Minibinder variants against an ASCH domain-containing protein from Bacillales

Target sequence: MTNGIFISIKPPYCKLIKSREKVNEFRSKIPKQPIKYFWVYESAPSSSLKYCAIVGTPVHFPDKVEEVGNGDLSFNEGNSKYTYAYPILKLYELTEAIPLNILKEMYQFSPPQGFAYCARYPELDPYLKNHAQWREVF

Starting binder sequence: MTVDEALEHAFSGSPEDEEAVRQENRARARELAREAGLTPRQLAVPRRPGETLAELRQRLRRGQ

Predicted starting complex, target first:
Amino acid sequence: MTNGIFISIKPPYCKLIKSREKVNEFRSKIPKQPIKYFWVYESAPSSSLKYCAIVGTPVHFPDKVEEVGNGDLSFNEGNSKYTYAYPILKLYELTEAIPLNILKEMYQFSPPQGFAYCARYPELDPYLKNHAQWREVF
Amino acid sequence: MTVDEALEHAFSGSPEDEEAVRQENRARARELAREAGLTPRQLAVPRRPGETLAELRQRLRRGQ
């Protein structure tokens, strides 16, 4: 039983995830259920669904992460609004990014401000899992 | 591999497998820091939007 969410990430931070310079995704609010994957919508100007991040067990502040990537120091110091850190374990990239106009037209998708459960999009989530083509980034 | 296959693989993975992946990712981040002439902690400093590793290094030098 695997749970996922849609999240929005700004293009500079997506670049850092791809380059492996960012090893945790930081959140101020997370679902109560365990989450194993993120469908990542890359925000403007890209405005496209582009990635699947496989994530591990989140760290809850004041527990610390190892300080090796973007944002880790700020999280540990309590200097950010984020109280949870999801380690990014694996990253997959769609061979063809799905632009927002298609997401809206075909799936009534709205970019999440926080997160959206996969169950909110009962056609999009299975398409991404079972039919979309992905390449492994790491 | 499809994402469904990757999810099954990651889901069937033990806590030991998750830790191994985290350690590999940490090692890759440390390697990136060494290549940029930074300590791992310096790489962990928040990046400004669009800031490259070279620009980060220069900013940290100025802040000393």
């Amino acid at each position: 039983m695997t749970n996922g969410i849609f999240i929005s990430i700004k293009p500079p931070y997506c670049k850092l995830i791809k380059s492996r310079e960012k090893v945790n995704e930081f959140r101020s609010k997370i679902p109560k259920q365990p989450i194993k994957y993120f469908w990542v919508y890359e925000s403007a100007p890209s405005s496209s669904l582009k990635y699947c991040a496989i994530v591990g067990t989140p760290v809850h502040f004041p527990d610390k992460v190892e300080e090796v990537g973007n944002g880790d120091l700020s999280f540990n110091e309590g200097n950010s609004k984020y109280t949870y850190a999801y380690p990014i374990l694996k990253l997959y990239e769609l061979t063809e990014a799905i632009p927002l106009n298609i997401l809206k037209e075909m799936y009534q998708f709205s970019p999440p401000q926080g997160f959206a459960y996969c169950a909110r999009y009962p056609e999009l989530d299975p398409y991404l899992k079972n039919h979309a083509q992905w390449r492994e980034v790491f | 591999m499809t994402v469904d296959e990757a999810l099954e693989h990651a889901f069937s993975g033990s806590p030991e497998d998750e830790e191994a992946v985290r350690q590999e990712n940490r090692a890759r981040a440390r390697e990136l820091a060494r290549e940029a002439g930074l300590t791992p902690r310096q790489l962990a400093v928040p990046r400004r939007p669009g800031e490259t590793l070279a620009e980060l290094r220069q900013r940290l030098r100025r802040g000393q």

All structures and outcomes here come from computation, and none has been measured in an experiment.

1. What happens when the binder takes L to V at position 7, A to L at 29, R to L at 30 and L to N at 32? Result: The variant ranks far worse than the start, which remains the incumbent. Originally, L7 lies against target Y37 and I54, A29 and R30 against target V68, and L32 against target R20 and E21. R30 also forms a salt bridge with target E66, which leucine cannot do. The variant has no reliable pose, so the cause is uncertain.

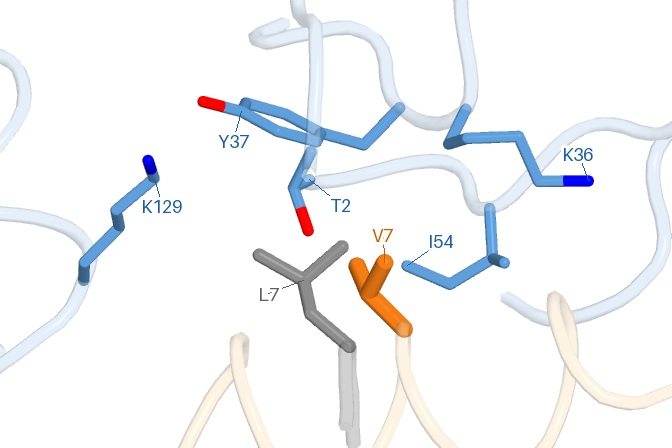
L to V at position 7, with the old side chain gray, the new one orange, and target residues including Y37, I54 and K129 blue. Each close-up shows one of several predicted models, with close polar atoms joined by dashes; the description keeps to bonds found in a majority of the models.

2. How does the binder fare with R to D at position 22, N to L at 25 and R to Y at 41? Result: It underperforms badly in silico. In the incumbent, R22 touches target P87, N25 hydrogen-bonds to target R20 and the backbone of I88 and L89, and R41 pairs with target E67 and E77. The variant cannot be placed with confidence, but losing the amide and both positive charges plausibly contributes.

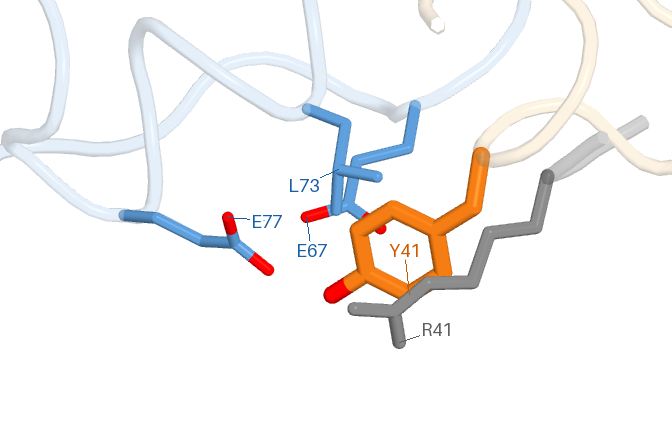
R to Y at position 41, overlaid on the incumbent's pose, with target E67, L73 and E77.

3. What follows from T to Q at position 2, R to E at 28, P to M at 40 and R to H at 41? Result: The modelled interaction gets much weaker. The incumbent's T2 and P40 only graze the target, while its R28 sits near the like charge of target R20. Glutamate might seem a better partner there, but any benefit is hidden in a variant that also gives up the salt-bridging R41 and has no dependable pose.

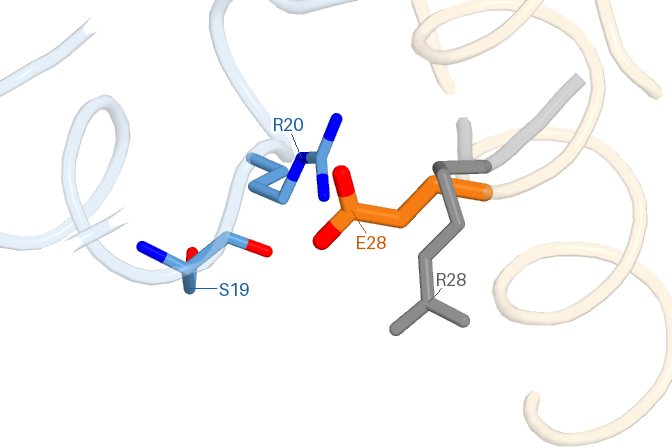
R to E at position 28, overlaid on the incumbent's pose, with target S19 and R20.

4. Where does the design rank with E to L at position 18, A to V at 29, R to Y at 41 and R to K at 47? Result: It ranks far worse, and its placement is uncertain. Leucine cannot reproduce the hydrogen bond from binder E18 to the backbone of target T57, and tyrosine again removes the charge at 41. Lysine keeps the charge that pairs binder R47 with target E21, though with less reach.

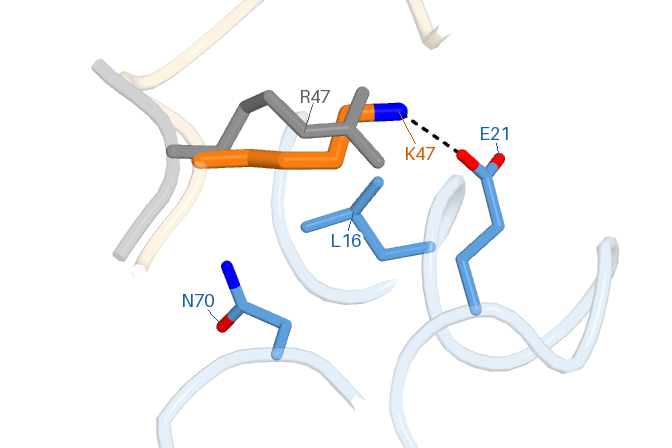
R to K at position 47, with target L16, E21 and N70.

5. What is the effect of A to V at position 6, N to M at 25, R to L at 47 and L to K at 53? Result: The variant underperforms by a wide margin in silico. The incumbent's A6 rests on target Y92, and its L53 on target E21. No trustworthy pose emerges, but the new side chains can supply neither the hydrogen bonds of binder N25 nor the salt bridge of binder R47, which may explain the drop.

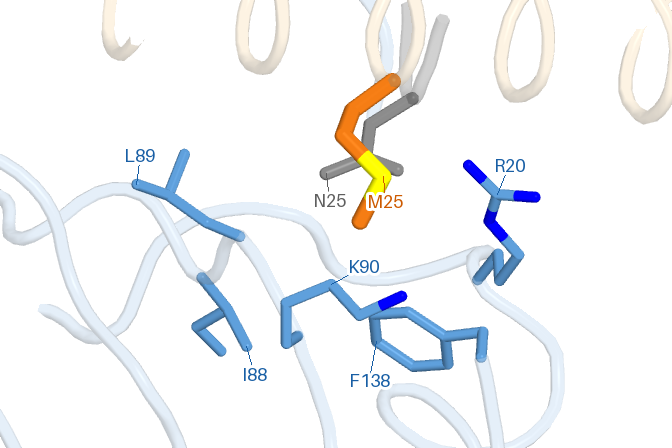
N to M at position 25, with target R20, I88 and L89.

6. How do M to Q at position 1, R to K at 28 and A to P at 44 affect the design? Result: The modelled interaction gets weaker. Binder Q1 gains a backbone hydrogen bond with target W134, and K28 still leans on target R20. Binder P44 touches target E67 and V68 but loses alanine's backbone hydrogen bond with target G71. Proline has no backbone NH to donate, making it a reasonable suspect, although it is not tested alone.

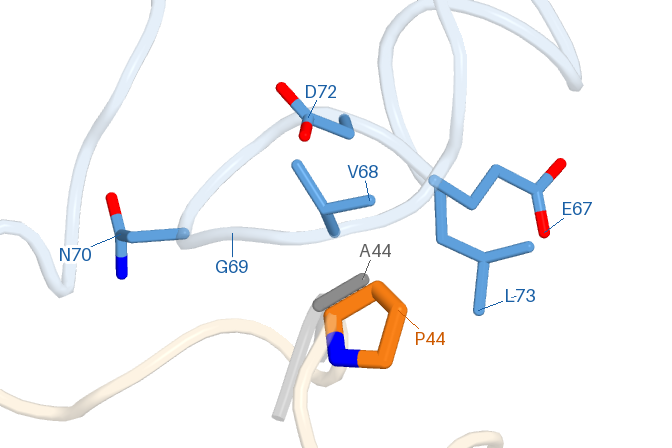
A to P at position 44, with target E67, V68, N70 and L73.

7. What comes of E to D at position 18, R to E at 26 and G to A at 50? Result: The design ranks far worse. Binder R26 forms a salt bridge with target E66, so reversing its charge could bring repulsion. Aspartate at 18 may be too short to reach target T57, while binder G50 has no lasting contact to lose. Without a reliable pose, these remain inferences.

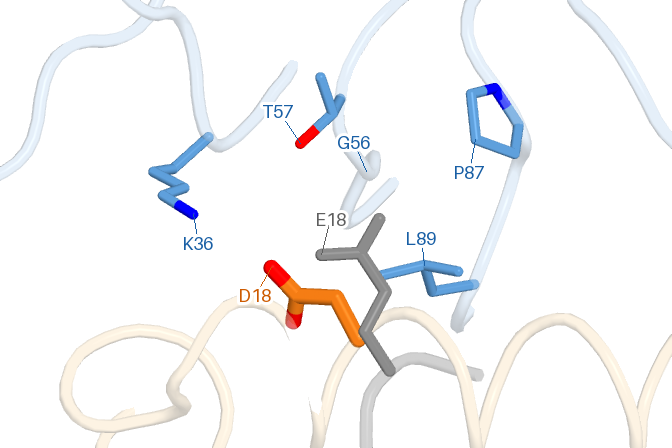
E to D at position 18, overlaid on the incumbent's pose, with target G56, T57 and L89.

8. How does a variant with E to I at position 18, R to E at 22, E to Q at 24 and N to T at 25 compare? Result: It underperforms the incumbent in silico. All these replacements lie in the binder's second helix, where E18 and N25 hydrogen-bond to the target backbone. Isoleucine has no polar group and threonine is shorter than asparagine, so those bonds may suffer, but the new pose is too uncertain to tell.

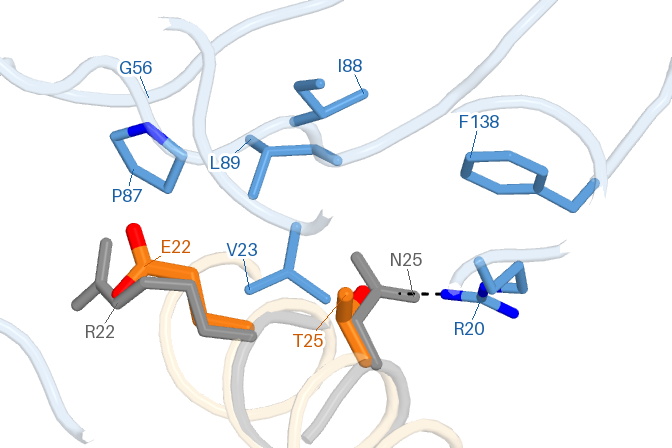
N to T at position 25 and R to E at 22, with target R20, P87, I88 and L89.

9. What does L to I at position 7 do? Result: The modelled interaction gets stronger, and this variant becomes the incumbent. In the binder's first helix, leucine contacts target Y37 and I54, whereas isoleucine contacts Y37, W39 and K129. Nearby, binder A6 gains contact with target I54, and binder F11 with target N3. The two side chains are equal in size, so the gain probably reflects a better-fitting shape against this aromatic patch.

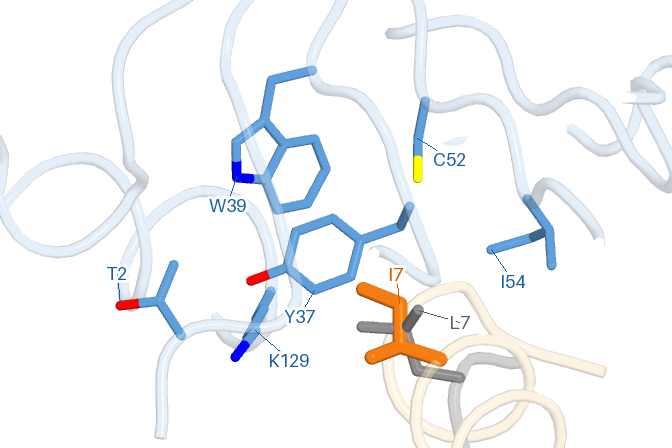
L to I at position 7, with target Y37, W39, I54 and K129.

10. What happens with A to S at position 6, A to G at 10 and V to L at 45? Result: The variant outperforms the incumbent in silico, and all three replacements carry forward. Binder S6 stays against target I54 and Y92 and adds a hydrogen bond to Y92. Binder L45 settles on target L73, which valine only brushes, while G10 gives up alanine's contact with target K36. Elsewhere, binder E24 gains a salt bridge with target R20, and N25 loses its bond to target I88. The credit cannot be assigned to any one replacement.

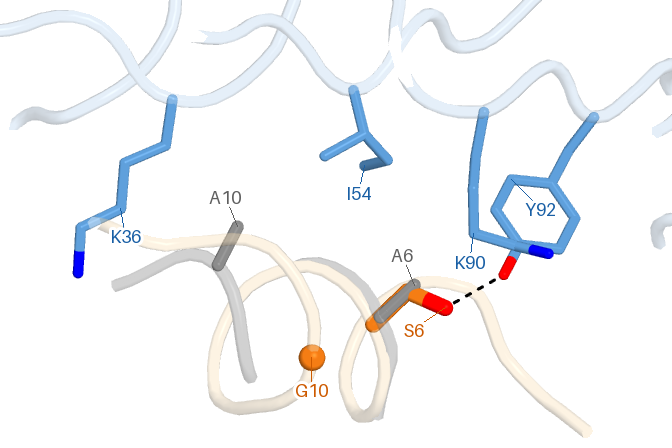
A to S at position 6 and A to G at 10, with target K36, I54 and Y92.

11. How does the binder respond to R to L at position 26, R to K at 28, L to E at 32 and P to D at 49? Result: Its modelled interaction gets much weaker, with no dependable pose. Leucine cannot keep the salt bridge from binder R26 to target E66, and glutamate at 32 would put a negative charge near target E21. The hydrogen bond from binder R28 to target S19 and the contact of binder P49 with target P12 may also be disturbed.

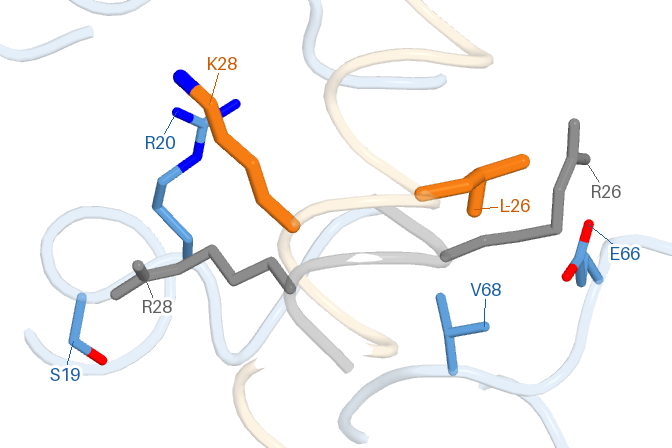
R to L at position 26 and R to K at 28, with target S19, R20, E66 and V68.

12. Where do R to N at position 28, L to I at 32 and L to S at 45 leave the design? Result: It ranks far worse. Asparagine may fall short of target S19 and R20, which binder R28 reaches, and serine offers little nonpolar surface to target L73. Binder L32 has only a glancing contact with target E21 to lose. The variant's placement is unresolved, so these explanations are tentative.

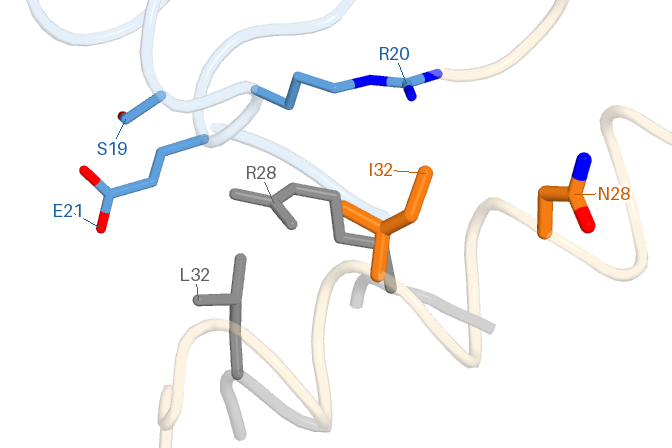
R to N at position 28 and L to I at 32, overlaid on the incumbent's pose, with target S19, R20 and E21.

13. What follows from S to V at position 6, I to L at 7 and L to I at 32? Result: The variant underperforms in silico. Binder V6 still touches target Y92 but loses the hydrogen bond and the contact with target I54. Binder L7 keeps target Y37 but loses K129. Binder I32 meets target R20, whose salt bridge with binder E24 disappears. The return to leucine probably contributes, given step 9, though the other replacements may share the cost.

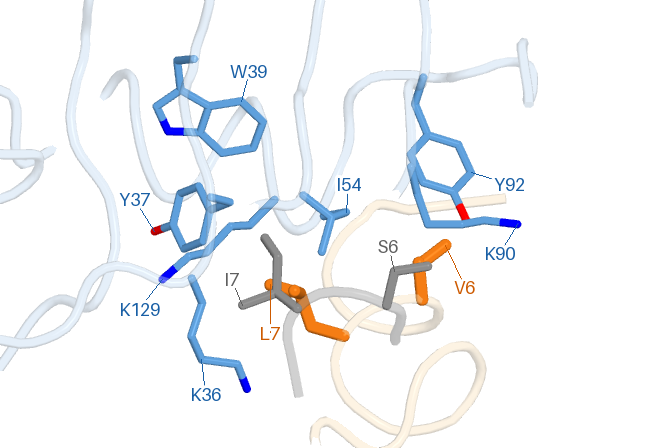
I to L at position 7 and S to V at 6, with target Y37, I54, Y92 and K129.

14. What is the effect of D to A at position 4, G to A at 10, P to V at 40 and L to V at 45? Result: The design ranks better and becomes the incumbent. Binder V40 rests on target V68, where proline only skims E67. Binder P46 gains contact with target S74, and the backbone of M1 bonds to target Y92. However, A4 and V45 make lighter contact than their predecessors with target K129 and L73, respectively, and A10 has no steady partner, so the contacts explain the gain only in part.

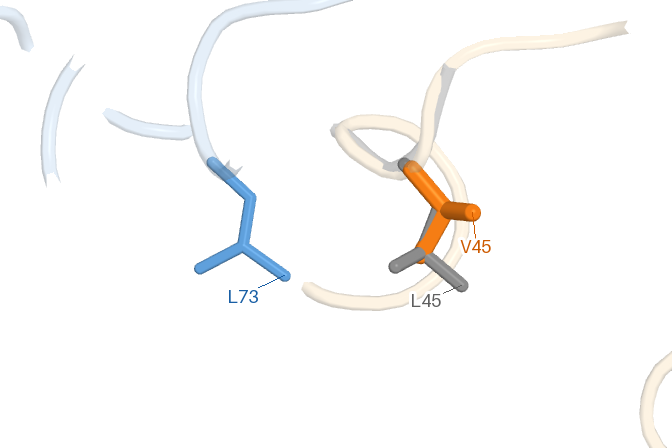
L to V at position 45, with target L73.

15. What does R to M at position 47 do? Result: The modelled interaction gets weaker, so arginine stays. From a binder loop, R47 forms a salt bridge with target E21 and a backbone hydrogen bond to target N70. Methionine trades these for contact with target Y13 and L16. As the only replacement, it suggests that nonpolar packing here does not make up for the polar interactions.

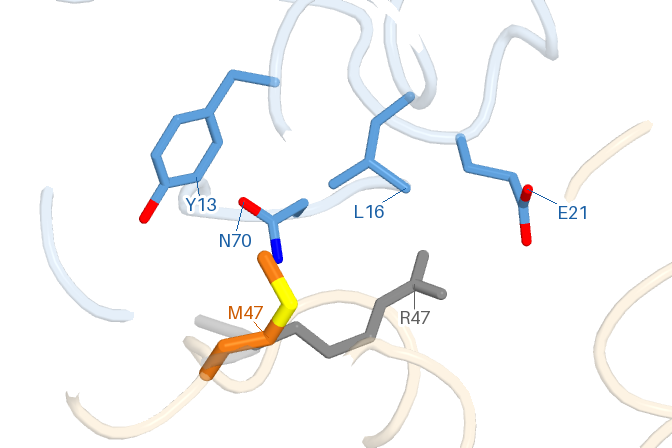
R to M at position 47, with target Y13, L16, E21 and N70.

16. How does the binder fare with I to V at position 7, R to E at 28, V to F at 40 and A to V at 44? Result: It ranks far worse and cannot be placed reliably. Valine at 7 offers less surface to target Y37 and W39, and glutamate cannot donate arginine's hydrogen bond to target S19. Bulkier residues at 40 and 44 may crowd the region where binder A44 bonds to the backbone of target G71, D72 and L73.

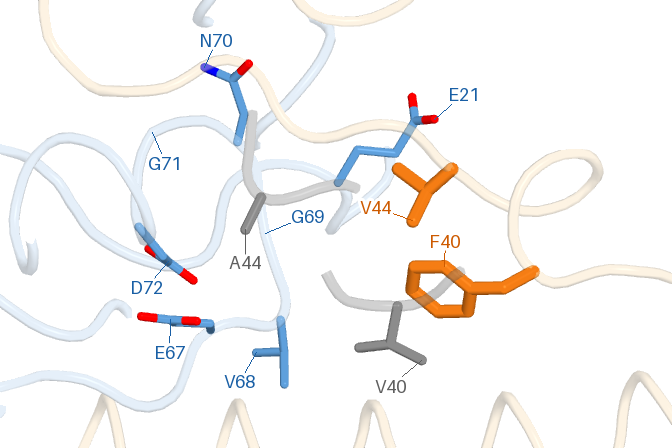
A to V at position 44 and V to F at 40, overlaid on the incumbent's pose, with target E67, V68, G71 and D72.

The best design is the incumbent from step 14, which ranks far better than the start and has a confidently predicted interface. Positions 10 and 45 are back to their starting residues, leaving D to A at position 4, A to S at 6, L to I at 7 and P to V at 40.

Final binder sequence: MTVAESIEHAFSGSPEDEEAVRQENRARARELAREAGLTVRQLAVPRRPGETLAELRQRLRRGQ

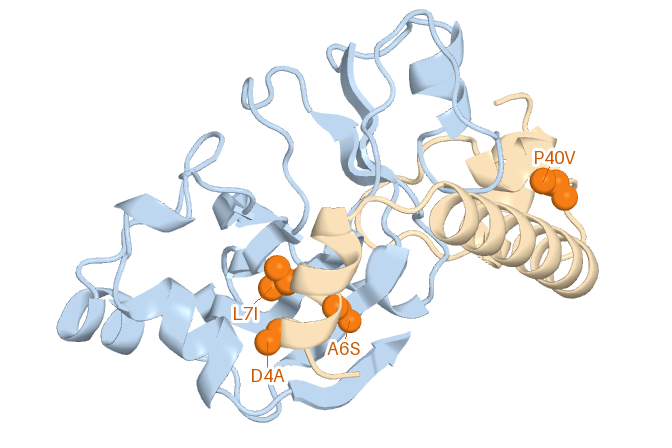
The final complex, with the target pale blue, the binder pale orange and side chains that differ from the start as orange spheres.

In the binder's first helix, the predictions favor compact side chains against the target's aromatic patch of Y37, W39, Y92 and W134. Binder V3 and I7 supply nonpolar packing, and S6 adds a small hydrogen-bonding group. Isoleucine is preferred to leucine at 7.

Along the second helix, the favored design is more polar. Binder E18 hydrogen-bonds to target T57, E24 and N25 engage target R20, R26 pairs with target E66, and R28 reaches the backbone of target S19. Further on, it has a modest hydrophobic residue at 40 for target V68, alanine at 44 for close backbone pairing, and arginine at 47 for target E21.

The predictions disfavor variants that remove positive charges facing the target's glutamates, replace the hydrogen-bonding side chains at binder positions 18, 25 or 28, or put proline or extra bulk at 44. Only positions 7 and 47 are tested alone, so the other preferences are inferred from contacts and combined replacements.